Design review of an antibody Fv against small ribosomal subunit protein uS19c

The target, uS19c: MTRSLKKGPFVADHLLKKIEDLNLKKEKKIIITWSRASTIVPTMIGHTIAVYNGQEHLPIYITDRMIGHKLGEFAPTRNFRGHTKSDKKSRR

The starting Fv: VH: EVQLVQSGAEVKKPGSSVKVSCKASGYTFTLSYMHWVRQAPGQGLEWIGEIITNSGRAKYNQKFKDRATLTVDKSTSTAYMELSSLRSEDTAVYYCARTTIADEITSPDVWGQGTLVTVSS VL: DIQMTQSPSSVSASVGDRVTITCKASQSVGDYRAWYQQKPGKSPKLLIYKGNNLQSGVPSRFSDSGSGTDFTLTISSLQPEDFATYFCQQDKNGTITFGGGTKVEIK

This is the structural model for those sequences.
Amino acid sequence: MTRSLKKGPFVADHLLKKIEDLNLKKEKKIIITWSRASTIVPTMIGHTIAVYNGQEHLPIYITDRMIGHKLGEFAPTRNFRGHTKSDKKSRR
Amino acid sequence: EVQLVQSGAEVKKPGSSVKVSCKASGYTFTLSYMHWVRQAPGQGLEWIGEIITNSGRAKYNQKFKDRATLTVDKSTSTAYMELSSLRSEDTAVYYCARTTIADEITSPDVWGQGTLVTVSS
Amino acid sequence: DIQMTQSPSSVSASVGDRVTITCKASQSVGDYRAWYQQKPGKSPKLLIYKGNNLQSGVPSRFSDSGSGTDFTLTISSLQPEDFATYFCQQDKNGTITFGGGTKVEIK
Repeated sequence: MTRSLKKGPFVADHLLKKIEDLNLKKEKKIIITWSRASTIVPTMIGHTIAVYNGQEHLPIYITDRMIGHKLGEFAPTRNFRGHTKSDKKSRR
Repeated sequence: EVQLVQSGAEVKKPGSSVKVSCKASGYTFTLSYMHWVRQAPGQGLEWIGEIITNSGRAKYNQKFKDRATLTVDKSTSTAYMELSSLRSEDTAVYYCARTTIADEITSPDVWGQGTLVTVSS
Repeated sequence: DIQMTQSPSSVSASVGDRVTITCKASQSVGDYRAWYQQKPGKSPKLLIYKGNNLQSGVPSRFSDSGSGTDFTLTISSLQPEDFATYFCQQDKNGTITFGGGTKVEIK
């Protein structure tokens, strides 16, 4: 069975499990993930998900207006960390 | 300090377009929504739309969908709102306002100073 | 489209009075609501967000109460600096609507 036969959007299994566990315990802890491709679904609302951007995990507070978007859409790559223009101008 | 600084007042003729800029500083521009809201003289607040500053994906109030265009330039931390086919009813102060996505403040919390756009026939 | 009906349109009150401003949403907005203060010639200022959360620097005399369809801003003891226009706002389902505003005038 491929993902195309499933109903609903892609959510990484480990992320969904973490969210479900926290919801059952009524806990609010920052959820750390590398899954930029996961789609934001209603069970995530009210959680803070720290999404990897290539260097660090950026905390994103999940709201209902974000439903249907991918987590990576909200976690920008840092423009200046690996390729800062001030470090590269003349001394390259 | 978090700031939104908008471009200056404009006087326009009916049928023309206006493009208002909003330069952000003091926070991570790409971890936000930018909203545009207008206020006609003596009137209330009217939401025009919002843009996800990282992706450039925008959503519009249906009233403005055919005439408004929201864009961003991430390299200058600047958001833009363009309104075309101007009419006298479009005379208003236009505000940009941000919502950070990094914490629980889910409503626009920092506003620009406003840009008066006057459309005179 | 969630319509926001705000009342009254204006109120005159004395320093020390309790002032209430109500907002009715055409459907439940849950906690996705906010209150703004706007003084003449100035940008709106966020007072309360996400139901009853007070923005930093906002005095505790401001509060929100009610439900996702009927909610109220209360100023428990009106101060001279509270002369302003107030707006409710909803941001449920990715759209934003504002109430028509309430002008608070000090007698």

The modelled site ran from a target strand, Leu58 to Tyr61, through short helical turns and loops to Pro76. Heavy-chain Ile101, in CDR-H3, lay against target Ile60, Met66 and Phe74 and paired its backbone with that of target Tyr61. Nearby, heavy-chain Glu50 and Arg57 formed salt bridges with target Arg65 and Glu73, respectively, while the light chain met target Tyr61 and Asp64. Numbering is sequential along each chain.

All structures and binding effects described here were computed, and none was measured. Each candidate was made from, and compared with, the best design so far, called the reference.

Changing light-chain Tyr32 to Asp was predicted to impair binding. The tyrosine had rested against target Asp64, and the candidate could not be placed reliably on the target. Repulsion between neighbouring carboxylates was a plausible cause.

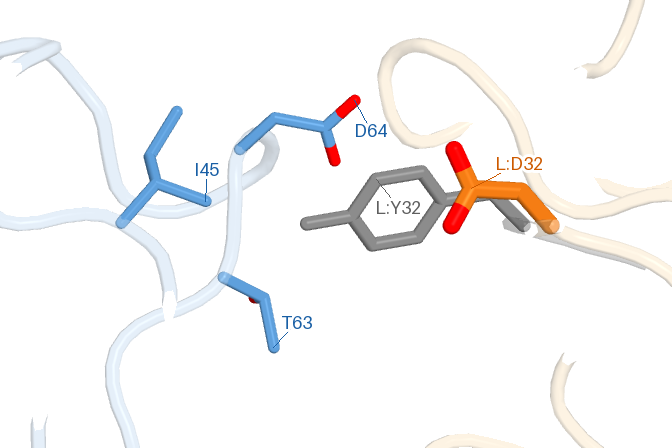
Light-chain Tyr32 to Asp near target Thr63 and Asp64, with the old side chain in gray, the new one in orange and target residues in blue. Here and below, any dashes link polar atoms that lie close in one sampled model; the text follows the consensus of the predictions, so the two can differ.

The calculation disfavored heavy-chain Arg57 to Glu. Besides its salt bridge with target Glu73, the arginine had stacked against and hydrogen-bonded to target His69. No dependable pose emerged, but reversing the charge probably turned an attraction into a repulsion.

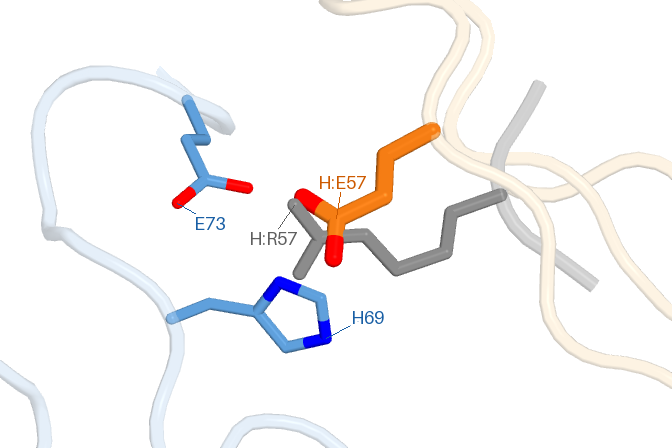
Heavy-chain Arg57 to Glu, with target His69 and Glu73.

A candidate combining heavy-chain His35 to Phe, heavy-chain Asp103 to Arg and light-chain Lys92 to Gly ranked far lower. The original residues had only grazed target Arg65, Tyr61 and Asp64, respectively, and the new binding geometry was uncertain. Such marginal contacts did not explain so large a drop.

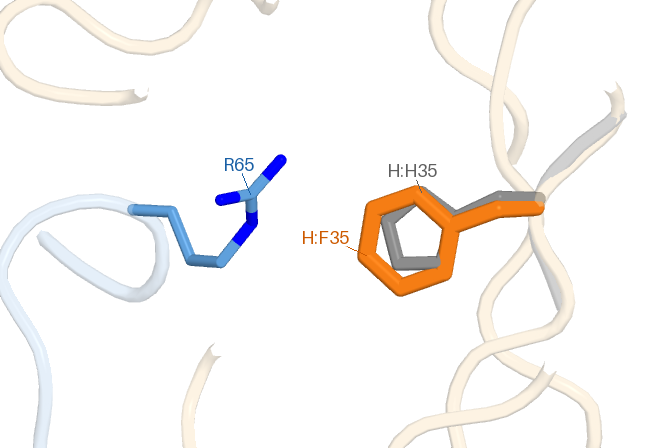
Heavy-chain His35 to Phe near target Arg65, with the candidate laid onto the earlier pose.

Heavy-chain Ile101 to Tyr, heavy-chain Glu104 to Arg and light-chain Tyr32 to Lys together ranked lower. They replaced the side chains lying on the target's hydrophobic patch, Tyr61 and Asp64, and left no trustworthy pose. A larger, more polar ring may have fitted the patch poorly, although no change was isolated.

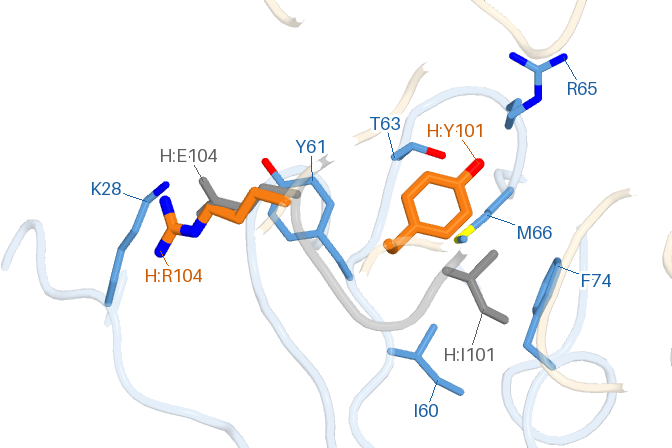
Heavy-chain Ile101 to Tyr and Glu104 to Arg, laid onto the earlier pose, with target Ile60, Tyr61, Met66 and Phe74.

The heavy-chain changes Asn54 to Glu, Ile101 to Val and Thr106 to Asn were disfavored as a set. Heavy-chain Asn54 had hydrogen-bonded to the backbone of target Glu73, and heavy-chain Thr106 had touched target Tyr61 and Thr63. The new contacts could not be resolved. An acid near target Glu73, or a smaller side chain on the hydrophobic patch, could have contributed.

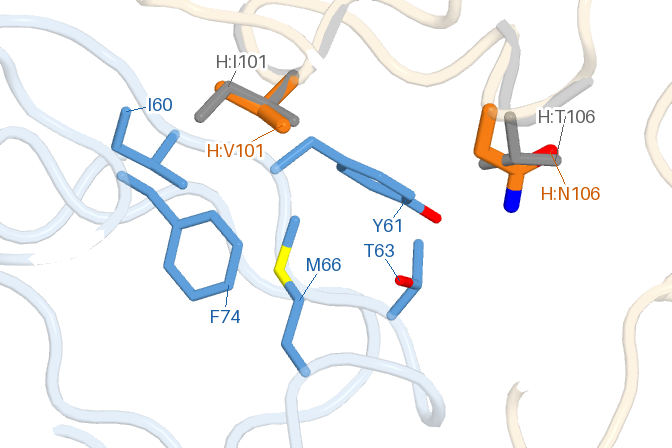
Heavy-chain Ile101 to Val and Thr106 to Asn, with target Ile60, Tyr61, Thr63, Met66 and Phe74.

On its own, heavy-chain Thr106 to Leu was predicted to impair binding severely. Threonine had offered a compact, partly polar side chain to target Tyr61 and Thr63. Leucine is bulkier and lacks the hydroxyl, so crowding or a disturbed CDR-H3 shape seemed possible, though there was no reliable pose to show either.

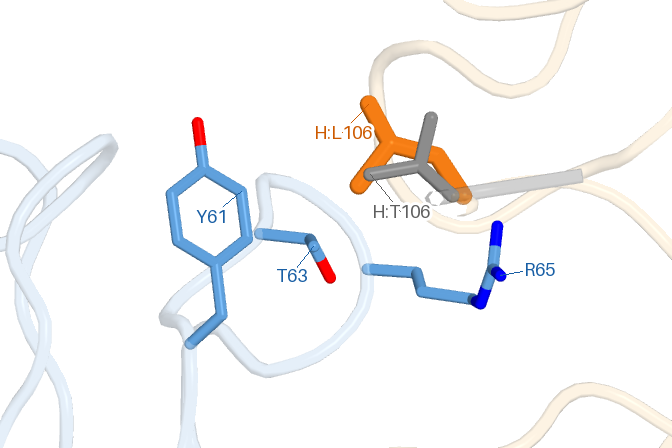
Heavy-chain Thr106 to Leu among target Tyr61, Thr63 and Arg65.

With heavy-chain Ile52 to Leu, Ile101 to Pro and Glu104 to Tyr, the candidate ranked far lower. Heavy-chain Ile52 had lain against target His69, Glu73 and Phe74, and the other two residues had engaged the target strand. The candidate found no convincing placement. Proline restricts the backbone and has no amide hydrogen, so it may have disrupted the pairing with target Tyr61, but its effect was not separated from the others.

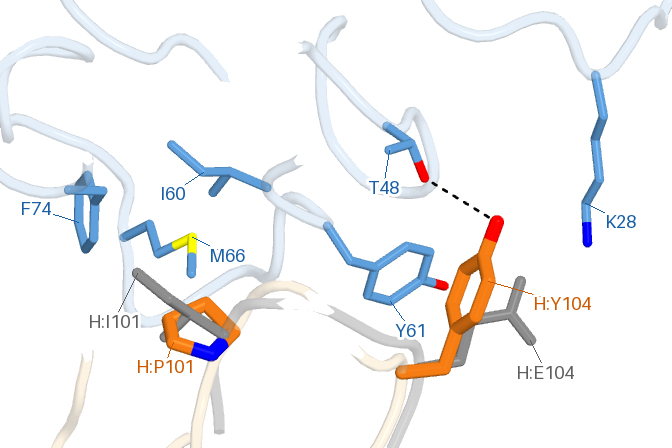
Heavy-chain Ile101 to Pro and Glu104 to Tyr, with target Ile60, Tyr61, Met66 and Phe74.

Heavy-chain Glu104 to Ala, with light-chain Asp91 to Pro and Lys92 to Arg, left the ranking about level. The alanine still touched target Tyr61. Both light-chain positions, previously at the margin, gained backbone hydrogen bonds to target Arg65, and the arginine formed a salt bridge with target Asp64. Packing against target Thr63, Asp64 and Arg65 was lost elsewhere, perhaps cancelling those gains. The starting design remained the reference.

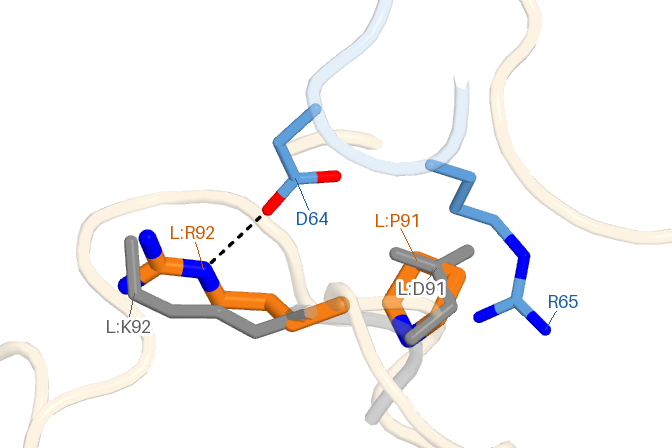
Light-chain Asp91 to Pro and Lys92 to Arg at target Asp64 and Arg65, with the old binder laid onto the new pose.

Heavy-chain Leu31 to Gln with light-chain Asn93 to Arg was predicted to improve binding. The glutamine kept leucine's contact with target Pro76. Where the asparagine had made a backbone hydrogen bond to target Asp64, the arginine lay along that residue and formed a salt bridge, and light-chain Lys92 also closed against it. Charge complementarity may have helped, although the two changes were made together. Both were carried into the new reference.

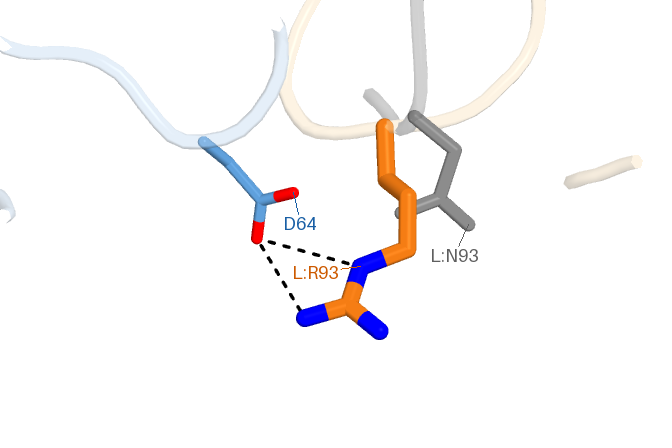
Light-chain Asn93 to Arg beside target Asp64.

Returning heavy-chain Gln31 to Leu, along with heavy-chain Ala102 to Leu and Glu104 to Pro, lowered the ranking. Contacts with target Pro76 and Tyr61 survived, and heavy-chain Leu102 merely brushed target Pro59. However, the pose shifted and heavy-chain Ile101 lost its backbone hydrogen bond with target Tyr61. The proline may have reshaped CDR-H3 enough to break that pairing.

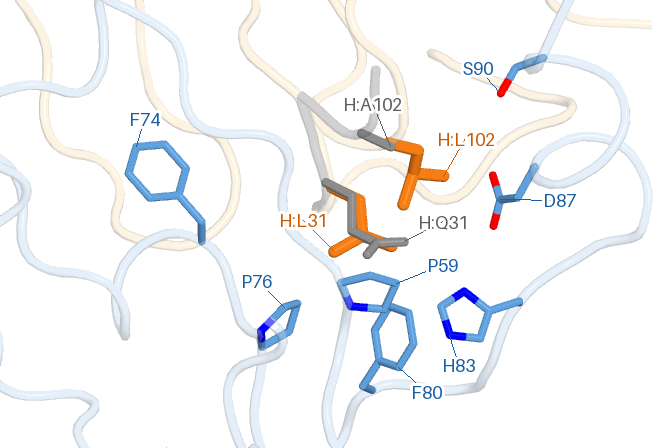
Heavy-chain Gln31 to Leu and Ala102 to Leu near target Pro59, Phe74 and Pro76, with the old binder laid onto the new pose.

Heavy-chain Asp103 to Leu made little difference to predicted binding and was not kept. Either side chain only skimmed target Tyr61. Light-chain Arg93 lost its salt bridge with target Asp64 without an evident penalty, which suggested that this bridge was not essential.

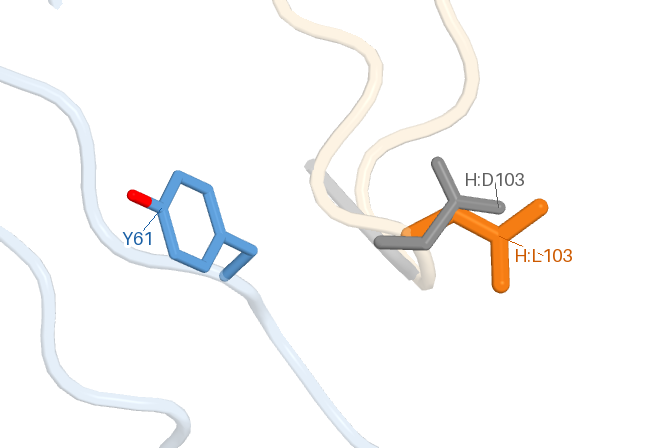
Heavy-chain Asp103 to Leu near target Tyr61.

Light-chain Tyr32 to Phe ranked about the same as the reference, which stayed in place. In this reference the tyrosine leaned on target Thr63, which phenylalanine scarcely reached. Neither the hydroxyl nor that contact appeared to contribute much.

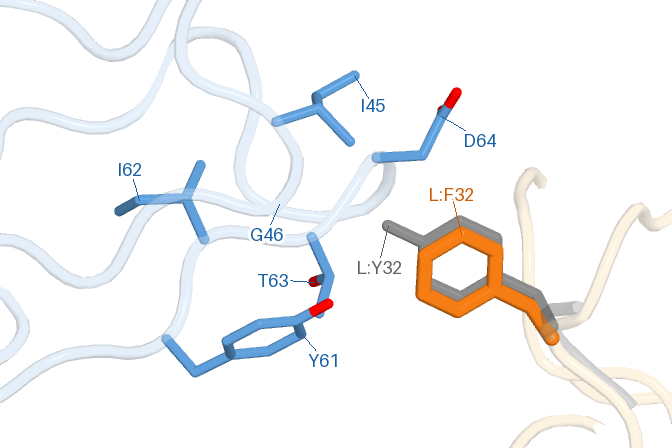
Light-chain Tyr32 to Phe, with target Ile45, Thr63 and Asp64.

The pairing of heavy-chain Ile52 to His with light-chain Lys92 to Glu was disfavored by the calculation. Histidine kept the contact with target Phe74 and exchanged target His69 for Glu73. The glutamate lost lysine's contact with target Asp64, and heavy-chain Tyr33 came away from target Phe74. A new hydrogen bond from heavy-chain Gln31 to the backbone of target Pro59 evidently did not compensate. Charge repulsion, or a polar ring beside target Phe74, might have been responsible.

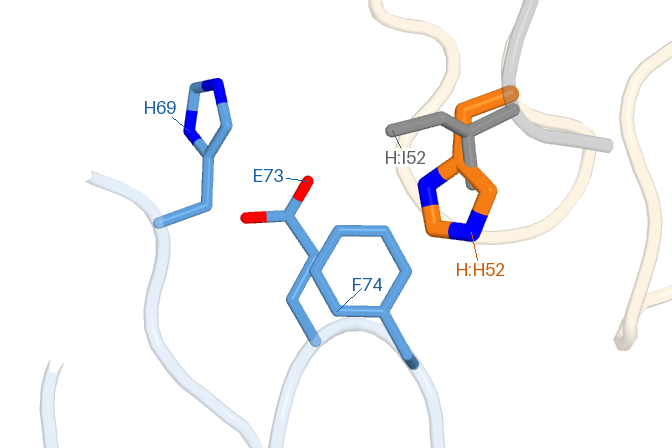
Heavy-chain Ile52 to His, with target His69, Glu73 and Phe74.

The combination of heavy-chain Tyr33 to Phe, Ile52 to Leu and Ala102 to Leu was favored by the calculation and became the reference. The tyrosine had packed only against target Phe74, whereas phenylalanine also reached target Arg65 and Met66. Heavy-chain Leu52 held target Phe74 and traded target His69 for Glu73, as histidine had, while heavy-chain Leu102 stayed peripheral. Heavy-chain Thr106 gained a backbone hydrogen bond to target Arg65. Removing the hydroxyl may have let the ring settle onto the hydrophobic patch, but the gain could be assigned only to the set.

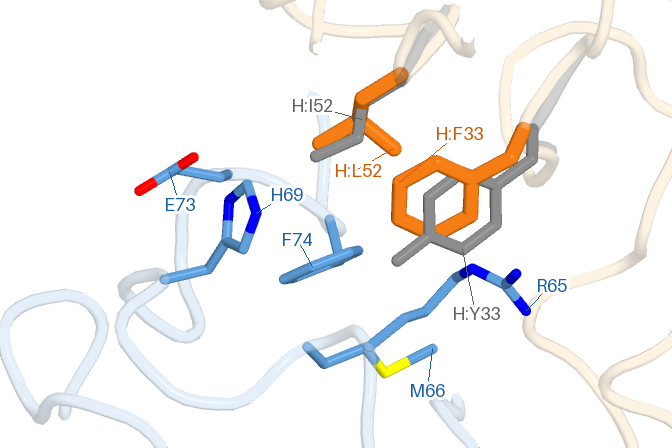
Heavy-chain Tyr33 to Phe and Ile52 to Leu, with target Arg65, Met66, His69, Glu73 and Phe74.

Heavy-chain His35 to Trp ranked lower. Neither residue made much contact with target Arg65, yet backbone hydrogen bonds were lost between heavy-chain Ile101 and target Tyr61, and between light-chain Arg93 and target Asp64. New hydrogen bonds from CDR-H2 to target Glu73 and Ile67 did not make up the difference. The large indole probably acted indirectly, by displacing neighbouring loops.

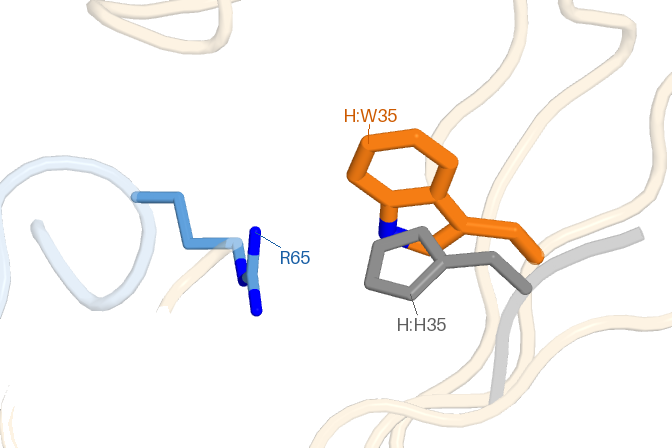
Heavy-chain His35 to Trp near target Arg65.

Changing heavy-chain Glu50 to Phe and Asn54 to Leu was predicted to impair binding. Phenylalanine gave up the salt bridge with target Arg65 and found no lasting contact. Leucine lay against target Phe74, Ala75 and Pro76 but lost the hydrogen bond to the backbone of target Glu73. The pose moved, and CDR-H3 made new contacts with target Arg65. These were apparently a poor exchange for the original polar interactions.

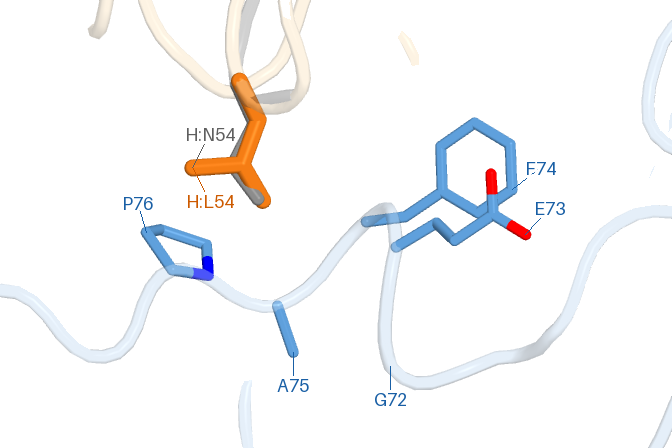
Heavy-chain Asn54 to Leu beside target Glu73, Phe74, Ala75 and Pro76.

Light-chain Tyr32 to Leu ranked higher and was kept. Both side chains rested on target Asp64, so the contacts alone did not explain the gain. Given that aspartate had been disfavored and phenylalanine neutral, a smaller, uncharged aliphatic group may simply have fitted this edge better.

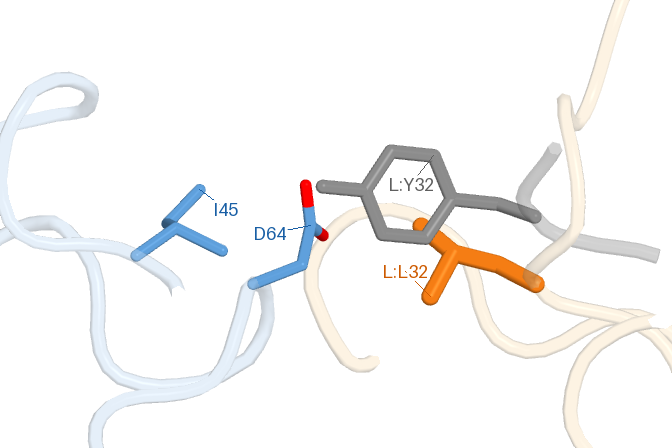
Light-chain Tyr32 to Leu, with target Ile45 and Asp64.

That candidate was the best design overall: VH: EVQLVQSGAEVKKPGSSVKVSCKASGYTFTQSFMHWVRQAPGQGLEWIGEILTNSGRAKYNQKFKDRATLTVDKSTSTAYMELSSLRSEDTAVYYCARTTILDEITSPDVWGQGTLVTVSS VL: DIQMTQSPSSVSASVGDRVTITCKASQSVGDLRAWYQQKPGKSPKLLIYKGNNLQSGVPSRFSDSGSGTDFTLTISSLQPEDFATYFCQQDKRGTITFGGGTKVEIK

It carried heavy-chain Leu31 to Gln, Tyr33 to Phe, Ile52 to Leu and Ala102 to Leu, with light-chain Tyr32 to Leu and Asn93 to Arg. It ranked far higher than the starting design, and its interface was predicted with moderate confidence.

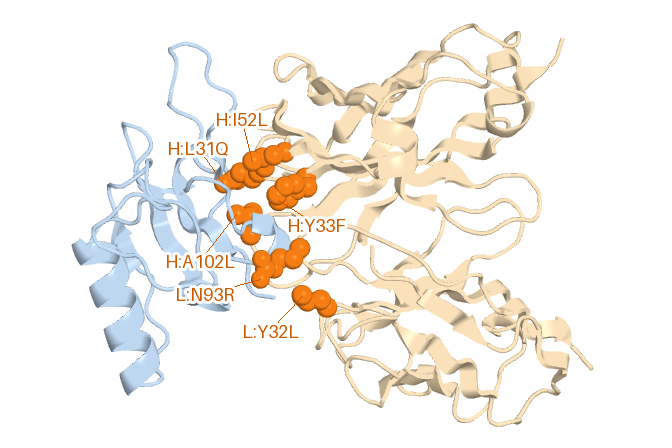
The final complex, with the target in pale blue, the binder in pale orange and side chains that differ from the start as orange spheres.

The predictions favored a hydrophobic centre over target Ile60, Met66 and Phe74, supplied by heavy-chain Ile101, Phe33 and Leu52, with the backbone of heavy-chain Ile101 paired to target Tyr61. Around it they favored keeping matched polar partners: heavy-chain Glu50 for target Arg65, heavy-chain Arg57 and Asn54 for the side chain and backbone of target Glu73, and compact heavy-chain Thr106 beside target Thr63. Near target Asp64 they preferred light-chain Leu32 and, as part of a paired change, light-chain Arg93. They disfavored acids facing target Asp64 or Glu73, bulk at heavy-chain positions 35 and 106, and combinations that put proline into CDR-H3 or replaced heavy-chain Ile101. The clearest evidence came from single changes at heavy-chain positions 35, 57 and 106 and light-chain position 32; the other preferences rested on combined changes and modelled contacts.